# Mutational analysis of a minibinder against a bacterial isoprenyl transferase

Target, a bacterial isoprenyl transferase: MDGNGRWATRRGLPRSAGHAAGVAAVLGCVDAALDLGVRWLTLFVFSTENWSRPSPEVAAIMRLNAEAIRQYGELLLARGVRVRYMGVEDARIPPEVLNEIIAIERVTAANTRLTVTLAFNHGGRSELVNAVRAIVRAQVSPDDITEQLLGEFTQYPDMPDVDLLIRTSGEHRISNFMLWRVAYAELMFVDTLWPDFTGAHLTEAVRRYQRRCRRYGAVGDLPGEQQDDGEGQWDAQEERVEPVQQPTEAG

Starting binder: MTKEELRKLVDELPGEYYLFSGLYVIKLKNGNFYFNYRGKGVALKNSIDELYELYLEYEEKMQAALKI

Predicted starting complex, target first:
């Protein structure tokens, strides 16, 4: 389900206006994540399934993401944000869009305050298939294949497991998002459409997560920290939060 | 990144992988290196010198991308 499209339709606007509002919502979430001391935030921007949308809509989504990087890139750099792209390279992605993403990744690579990962042309099943193919091509003995090794062959081996998955727009499913890393994630489903999702919504979700973790035992049961959005009907979403002041038992 | 820096990353610190801007190397148990770009492996190399040459090729590609 596309929360951005529904948001625009409710207002009598073109779907492209919903996608633009969805891009604008990202910055509010980044600011809230920084204020909360979140170290890892992943936003599901474009799924492999989104290619089935009308070509003008796909093209608009691509341009909006490149424009957002140009508009907000210096601010993100100055705020200590590291920006990363996660997803499959595809000839259908305009080179200009991919190059903007690669450029901001390079420029922000030394930042450590918050890592923002843009899940762009991402699919969880294809991530695992690619990891398995790479393991075979690397001539790894079957006896050496472990959960740790498989994680090392995924796109970002330094990325922690997801602590909290937030899905907007009333959908109650994972929809092929980060399947390996969400194995132990807390799931929060909210009815709010993504363009209406604010830093206050993020803050409340994090506080609910922290209360839930304290009830289930020590916070240190979490293997690592990672932020996630929902799935590909959304152009921007989701957090995974582990506040800096909250101890992590893994690692 | 210099060859010495790459060697230190591979030999001295952390784990079986090193990540920088979507590029990383996986140090395999058999002593070989698997060079990875964005989660897709691109080469199996058996020496740090060969690994560094491949790193320089990918660095050049990324610099060309920054011109766009």
């Amino acid at each position: 389900m596309d929360g951005n499209g529904r948001w625009a339709t409710r207002r009598g606007l073109p779907r492209s206006a919903g996608h633009a509002a969805g891009v604008a919502a990202v910055l509010g979430c980044v600011d809230a994540a920084l204020d909360l001391g979140v170290r890892w935030l992943t936003l599901f921007v474009f799924s492999t399934e989104n290619w089935s949308r009308p070509s003008p809509e796909v093209a608009a989504i691509m341009r909006l993401n490149a424009e957002a990087i140009r508009q907000y890139g210096e601010l993100l750099l100055a705020r200590g944000v590291r920006v990363r792209y996660m997803g499959v390279e595809d000839a259908r992605i305009p080179p200009e869009v991919l190059n903007e993403i690669i450029a901001i990744e390079r420029v922000t690579a030394a930042n450590t305050r918050l890592t923002v990962t843009l899940a762009f042309n991402h699919g969880g099943r294809s991530e695992l298939v690619n990891a398995v193919r790479a393991i075979v091509r690397a001539q790894v003995s079957p006896d050496d294949i472990t959960e740790q090794l498989l994680g090392e062959f995924t796109q970002y081996p330094d990325m922690p497991d997801v602590d909290l998955l937030i899905r907007t727009s009333g959908e109650h499913r994972i929809s092929n998002f980060m399947l390996w890393r969400v194995a132990y994630a807390e799931l929060m489903f909210v009815d709010t459409l993504w363009p209406d999702f604010t830093g206050a919504h993020l803050t409340e979700a994090v506080r609910r997560y922290q209360r839930r973790c304290r009830r289930y035992g020590a916070v240190g049961d979490l293997p690592g920290e990672q932020q996630d959005d929902g799935e590909g009907q959304w152009d921007a979403q989701e957090e995974r939060v582990e506040p800096v002041q909250q101890p992590t038992e893994a690692g | 990144m210099t060859k010495e820096e790459l060697r230190k990353l591979v030999d001295e610190l952390p784990g079986e992988y090193y990540l920088f801007s979507g590029l990383y190397v996986i140090k395999l148990k058999n002593g070989n290196f698997y060079f990875n770009y964005r989660g897709k492996g691109v080469a199996l190399k058996n020496s740090i010198d060969e690994l560094y040459e491949l790193y320089l090729e990918y660095e050049e590609k990324m610099q060309a991308a920054l011109k766009i």

All structures and binding outcomes below are in silico predictions from a model, not measurements.

## G22->K, R38->M and G39->K

Introducing G22->K, R38->M and G39->K into the starting binder is predicted to be strongly deleterious. Binder R38 originally forms a salt bridge with target E105 and rests against target Q155, while both loop glycines skim the target surface. The mutant cannot be placed reliably, so its contacts are unknown. Loss of the charge pair and crowding at the glycines are both plausible causes. The starting binder remains the working design.

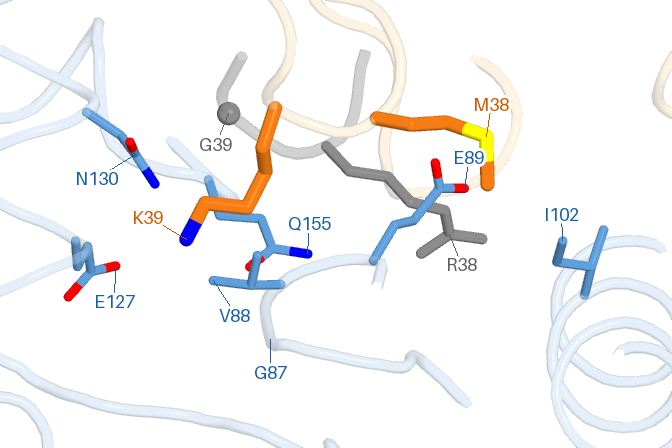
R38->M and G39->K, overlaid on the earlier pose near target E89, N130 and Q155, with old side chains gray, new ones orange and target residues blue. Each close-up shows one of several predicted models, with close polar atoms joined by dashes; the text follows the consensus of the predictions, so the two can differ.

## Y24->K and I68->L

Predicted affinity falls sharply with Y24->K and I68->L. In the working design, Y24 on strand 2 hydrogen-bonds to the backbone of target T154 and lies against target P157, and the terminal I68 touches target N99. No dependable binding mode emerges for the mutant, which is discarded. Replacing a ring with a flexible, charged chain is the more drastic change, although the mutations are not tested separately.

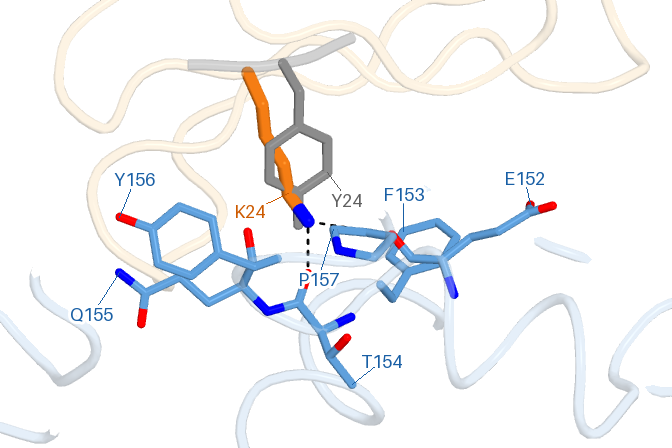
Y24->K beside target residues E152 to P157.

## S21->P, K40->L and M62->E

The combination of S21->P, K40->L and M62->E is predicted to be beneficial. Binder S21 and M62 only graze the target, whereas P21 sits against target E105 and R106, and E62 on helix 2 contacts target I102 and pairs with R106. Binder L40 gives up the lysine's contact with target N130.

The binder also shifts: its Y18 gains a hydrogen bond to target D158 and its F20 meets target R106, while some packing at target R137, E152 and F153 is lost. A stiffer loop and better charge complementarity may both contribute. All three mutations enter the working design.

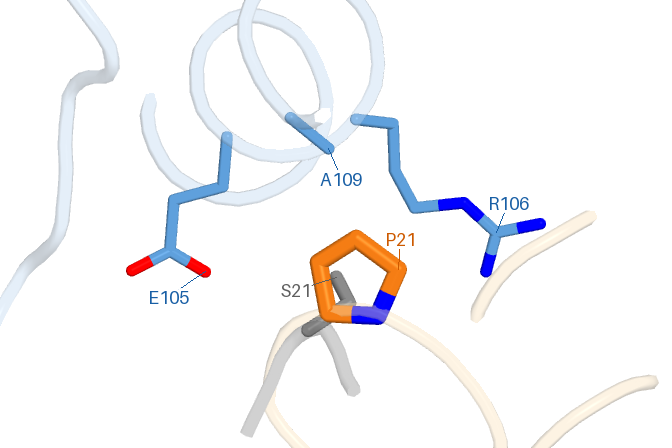
S21->P with target E105, R106 and A109.

## G15->S, E16->V, L23->A and I26->V

The mutant carrying G15->S, E16->V, L23->A and I26->V ranks higher and becomes the working design. Loop residue S15 adds a hydrogen bond to target E152, and V16 on strand 1 now touches that glutamate as well as target P157. Removing a negative charge beside an acidic target residue may also help. Binder V26 keeps the isoleucine's contact with E152, and binder position 23 has no lasting contact in either form.

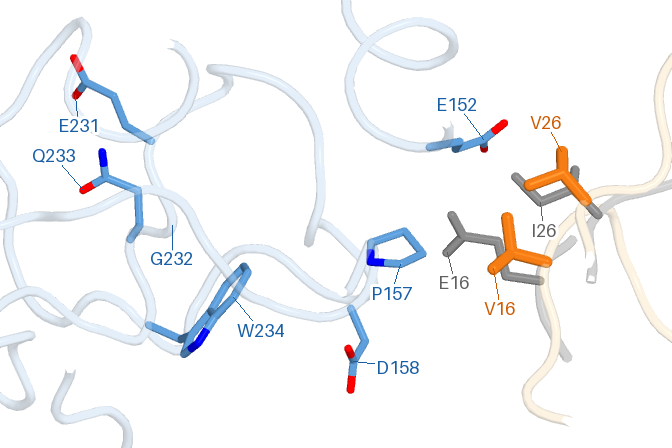
E16->V and I26->V near target E152, P157 and D158.

## R38->K, A43->N and K45->E

Together, R38->K, A43->N and K45->E are predicted to be severely damaging. In the working design, R38 pairs with target E105, lies against I102 and shares a main-chain hydrogen bond with E89. On binder strand 4, A43 contacts target R137 and A138, and K45 contacts target Q139. The mutant's placement is too uncertain to show what replaces these contacts. Lysine may lack arginine's reach, but the strand mutations could equally be responsible. None is kept.

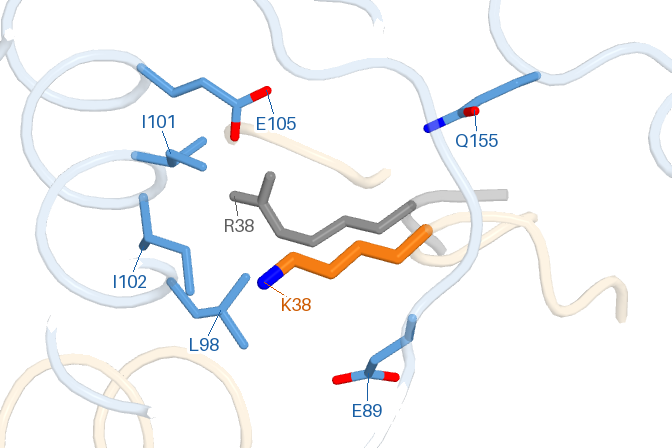
R38->K among target E89, I102, E105 and Q155.

## E59->D and Q63->R

The helix 2 mutations E59->D and Q63->R are predicted to be neutral and are not adopted. The shorter D59 loses the salt bridge to target R106, and R63 makes no stable contact where glutamine brushed that same residue. The bridge appears dispensable, perhaps because binder E62 also supplies a negative charge near R106.

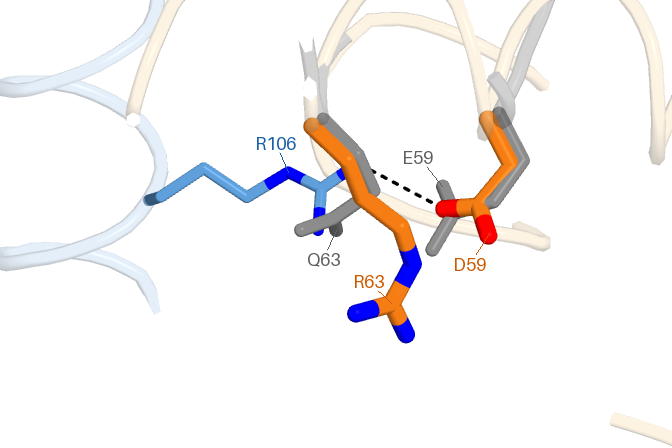
E59->D and Q63->R beside target R106.

## L40->I, E59->Q and K61->R

Predicted affinity is essentially unchanged by L40->I, E59->Q and K61->R. Binder I40 keeps the leucine's contact with target E89 but not V88, and binder R61 preserves the lysine's salt bridge to E89. The uncharged Q59 no longer engages target R106, again suggesting that this pairing contributes little. The working design stays as it is.

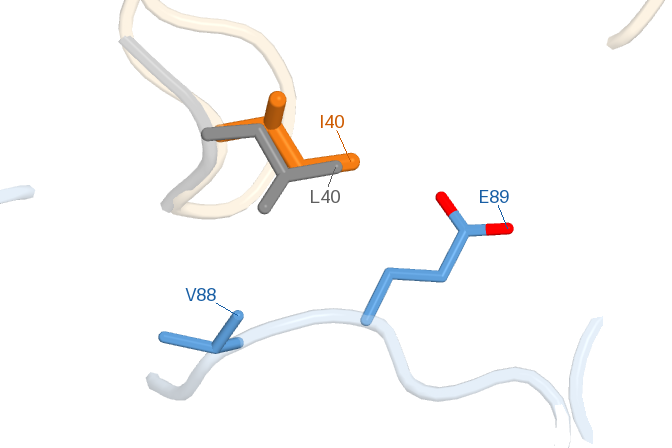
L40->I with target V88 and E89.

## Y24->W, N30->R and Y37->W

With Y24->W, N30->R and Y37->W, the binder ranks lower, and the mutant is dropped. W24 lies against target Q155 and P157 but lacks the tyrosine's hydrogen bonds to the backbone of target E152 and T154. R30 keeps a bond to the backbone of target Q139 and loses that to A138, while W37 makes fuller contact with target E89. The bond from binder Y34 to target F153 and the bridge from binder K61 to E89 also disappear. Larger rings seem not to compensate for these polar interactions.

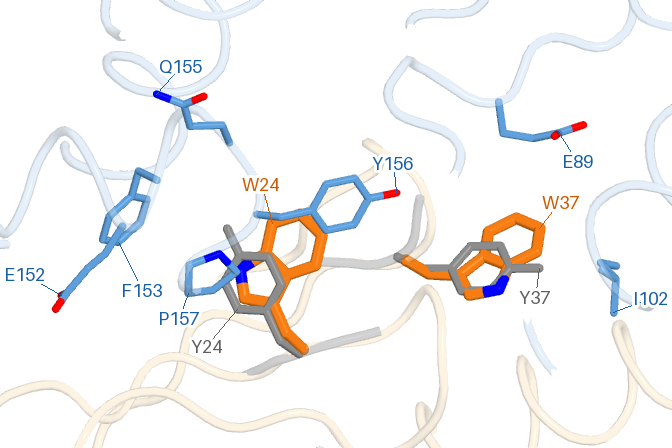
Y24->W and Y37->W with target E89, E152, Q155 and P157.

## P21->L and Y24->F

Predicted affinity is much lower with P21->L and Y24->F, and neither is retained. Without a hydroxyl, F24 cannot reproduce the tyrosine's bonds to the target backbone and instead rests on target Y156, P157 and D158. L21 contacts target E105 and R106, where proline touched R106 and A109. The binder moves, and its Y18 loses its hold on target Y156 and D158. Either the missing hydroxyl or a looser loop could underlie the shift.

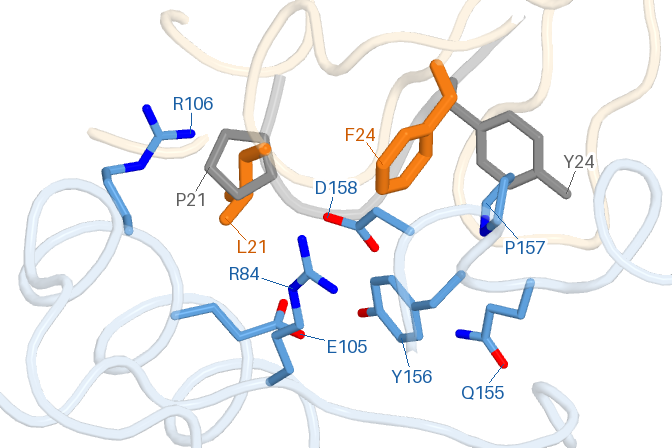
Y24->F and P21->L near target E105, R106, Y156, P157 and D158.

## F20->L, Y24->H and E59->D

Predicted affinity rises with F20->L, Y24->H and E59->D. H24 retains the hydrogen bond to the backbone of target E152 and the contact with P157, though not the bond to T154. L20 touches target R106 more lightly than phenylalanine does, and here D59 maintains the salt bridge to it.

Binder V26, K29 and Y34 gain contacts with target F153, D144 and R137, respectively, while binder N30 and N32 lose bonds to the backbone around target A138. A compact ring that still hydrogen-bonds may let the strands settle more favorably, but its contribution is not isolated. All three mutations are carried forward.

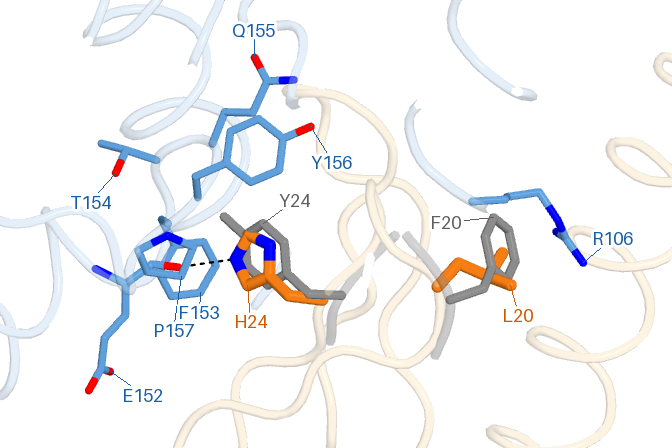
Y24->H and F20->L with target R106 and residues E152 to P157.

## N36->M and Q63->R

Adding N36->M and Q63->R is predicted to be advantageous, and both join the working design. On strand 3, N36 scarcely reaches target A134 and F153, whereas the longer, nonpolar M36 fits against both. Binder R38 also gains packing with target E89, and contact with target N99 passes from binder A65 to L66. R63 places a positive charge near target R106, which offers no obvious advantage, so the methionine is the likelier source of the gain.

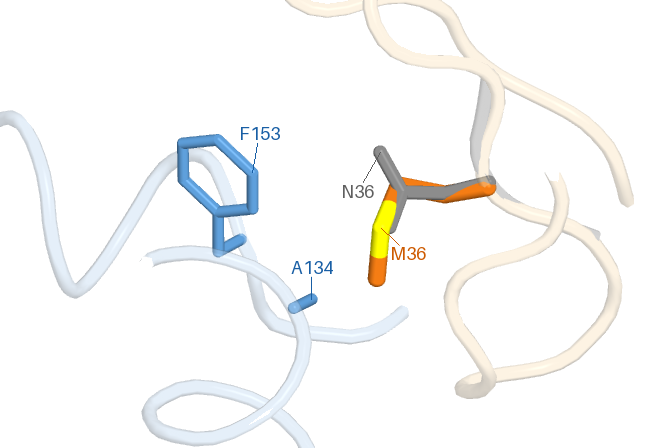
N36->M beside target A134 and F153.

## M36->Y, G39->Q, D59->E and R63->Q

The mutant combining M36->Y, G39->Q, D59->E and R63->Q ranks far lower and is set aside. Y36 keeps contact with target F153 but leaves A134 for T154 and Q155. Q39 reaches target G87 and V88 and hydrogen-bonds to Q155, which glycine only skims. Meanwhile, binder L40 loses target V88 and N130, and binder L66 loses target N99. Because E59 keeps the bridge to target R106 and Q63 removes a like charge, added bulk at binder positions 36 and 39 is the more probable cause.

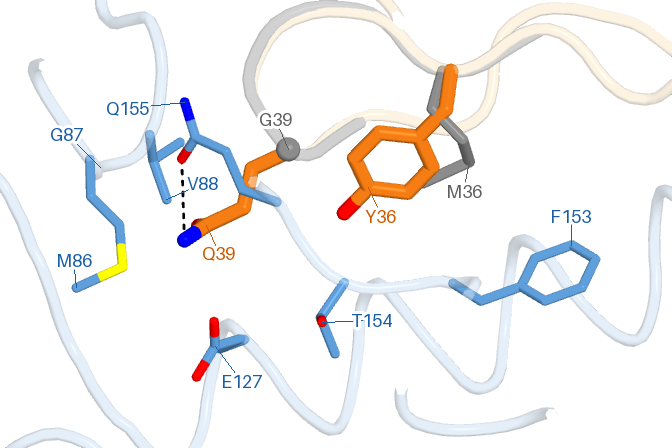
G39->Q and M36->Y among target G87, V88, F153, T154 and Q155.

## G22->I, R38->W and G41->V

The mutations G22->I, R38->W and G41->V are jointly predicted to be highly deleterious and are rejected. W38 hydrogen-bonds to the backbone of target G87 and nestles among V88, L98, I101 and I102, but the salt bridge to target E105 is gone. Replacing glycines that hardly touch the target, I22 meets E105 and V41 meets target A134. Binder M36, L40 and L44 lose target A134, N130 and A138, respectively. The new hydrophobic contacts apparently cannot offset what they displace.

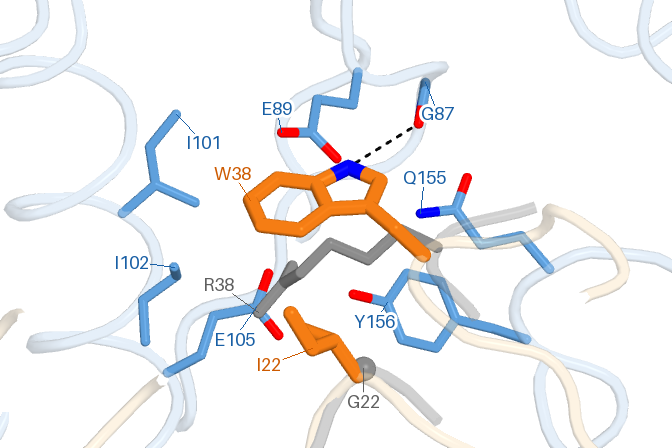
R38->W and G22->I with target G87, I101, I102, E105 and Y156.

## G22->K, V26->M and A65->L

Predicted affinity falls steeply with G22->K, V26->M and A65->L, leaving the working design unchanged. Unlike glycine, K22 hydrogen-bonds to target Y156 and the backbone of Y85, and pairs with E105. However, binder R38 loses its own bridge to E105, suggesting competition for the same partner. M26 keeps the valine's contacts with target E152 and F153, but nearby binder L28 loses target A138 and F153. L65 adds a main-chain bond to target N99. Disruption at either R38 or L28 could explain the result.

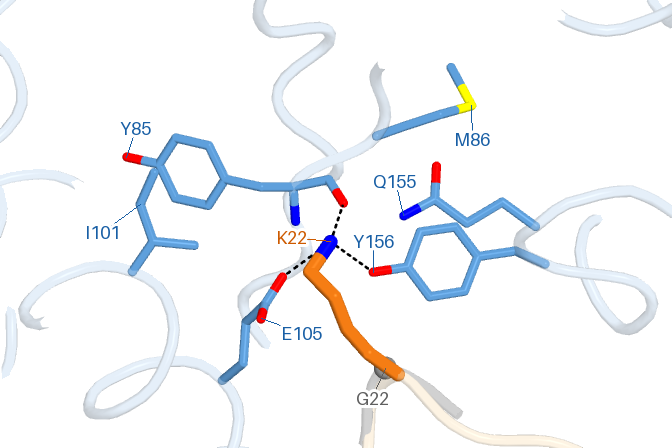
G22->K near target Y85, E105 and Y156.

## L9->K and Y34->V

The pair L9->K and Y34->V is predicted to be damaging and is not kept. Y34 on strand 3 spans target A134, R137, A138 and F153, whereas valine reaches only F153. Binder L28 trades target A138 for V140, and binder K29 and L40 also lose packing. The missing ring is a plausible cause, although K9, which like L9 has no steady contact with the target, might disturb binder helix 1.

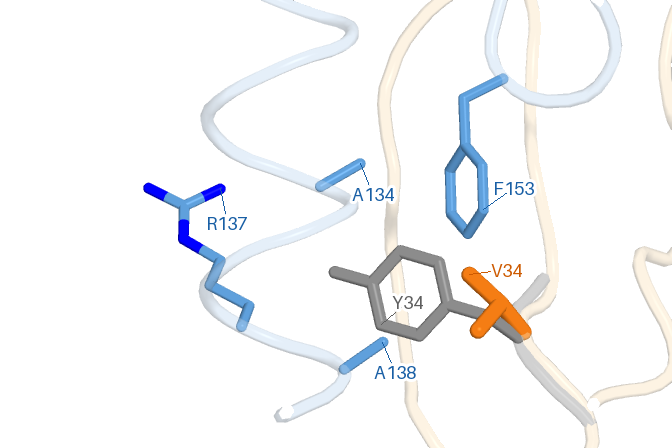
Y34->V with target A134, R137, A138 and F153.

## Y18->I and G22->A

Y18->I and G22->A are predicted to be tolerated, with no clear gain, and the working design is retained. On strand 1, I18 still touches target D158 but loses the tyrosine's hydrogen bond to it and its contacts with target Y156 and P157. A22 only brushes target E105 and Y156, and binder P21 loses target A109. The Y18 ring thus seems nonessential, and binder position 22 appears to have room for a methyl group.

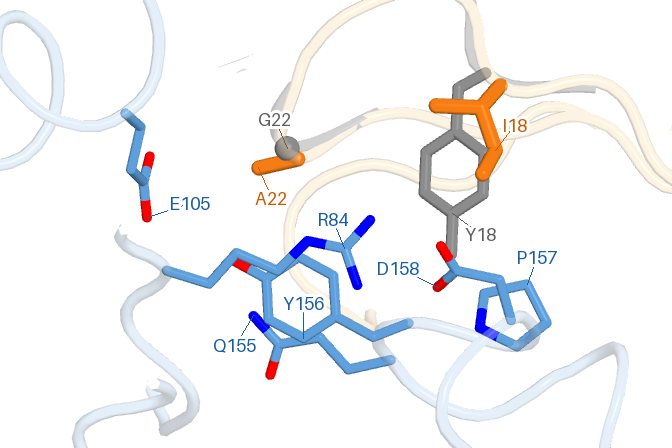
Y18->I and G22->A near target E105, Y156, P157 and D158.

## L20->F, Y34->A and I68->T

Predicted affinity is lower for L20->F, Y34->A and I68->T, which are not adopted. Like valine, A34 retains target F153 but loses A134, R137 and A138. F20 restores packing against target R106, while T68 loses a glancing contact with it. Elsewhere, binder R38, G41 and A65 gain contacts as P21, L28 and L40 lose some. The similar outcome with different accompanying mutations strengthens the inference that binder position 34 needs a large side chain.

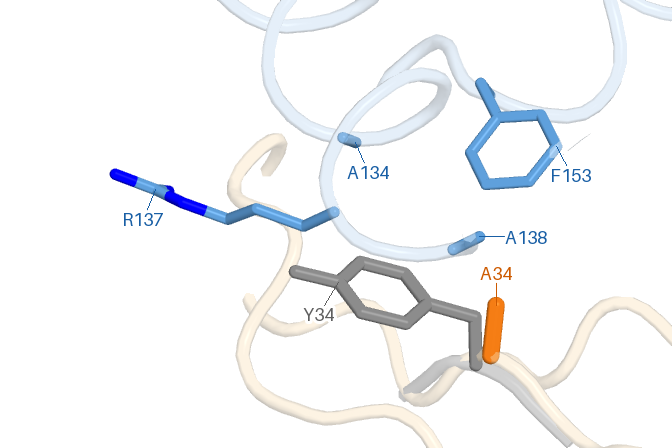
Y34->A with target A134, R137, A138 and F153.

## V16->Y, R38->F and D59->W

The V16->Y, R38->F and D59->W mutant ranks much lower and is discarded. F38 touches target I102 in place of the arginine's contact with E89 and bridge to E105. W59 lies against target R106 without the aspartate's charge pairing, and Y16 adds target D158 to the valine's contacts. Since earlier mutants tolerate losing the bridge from binder position 59, removal of R38 is the stronger suspect, though the other large rings may contribute.

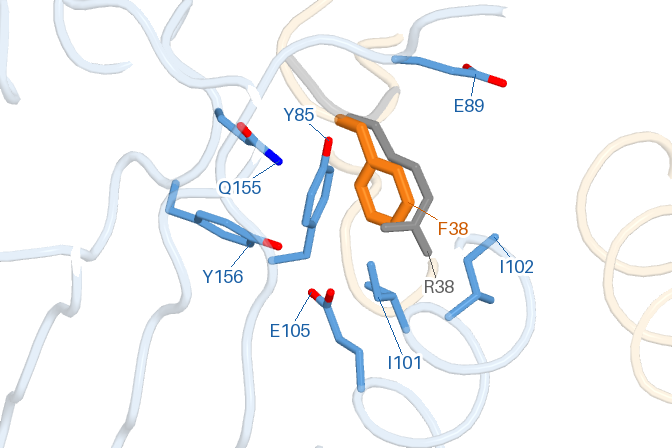
R38->F among target E89, I102, E105 and Q155.

## Final design and interface preferences

The best design is the one obtained on adding N36->M and Q63->R. It also carries G15->S, E16->V, F20->L, S21->P, L23->A, Y24->H, I26->V, K40->L, E59->D and M62->E. Its predicted affinity is far higher than that of the starting binder, and its interface is modelled with confidence.

Final binder: MTKEELRKLVDELPSVYYLLPGAHVVKLKNGNFYFMYRGLGVALKNSIDELYELYLEYDEKERAALKI

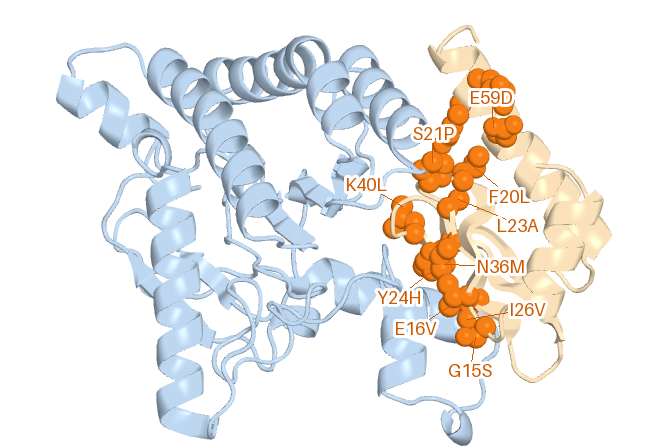
The final complex, with the target pale blue, the binder pale orange and side chains that differ from the start shown as orange spheres.

Because every mutant combines several mutations, preferences at single positions are inferences. The predictions favor broad nonpolar coverage of target A134, A138 and F153, supplied by a large aromatic residue at binder position 34, a flexible methionine at 36, and V26 and L28 alongside. At binder position 24, they favor a ring that rests on target P157 while hydrogen-bonding to the backbone at E152 or T154, as histidine and tyrosine do. Binder S15 and V16 extend this patch.

On the neighboring target helix, the predictions favor arginine at binder position 38 to pair with target E105, along with binder P21 and an acidic residue at 62 against target R106. Binder positions 18, 59 and 63 appear more permissive.

The predictions disfavor replacing binder R38, shrinking Y34, or losing the hydrogen bonds from position 24 to the target backbone. They also disfavor large side chains at binder loop positions 22 and 39, where new contacts come with the loss of established ones.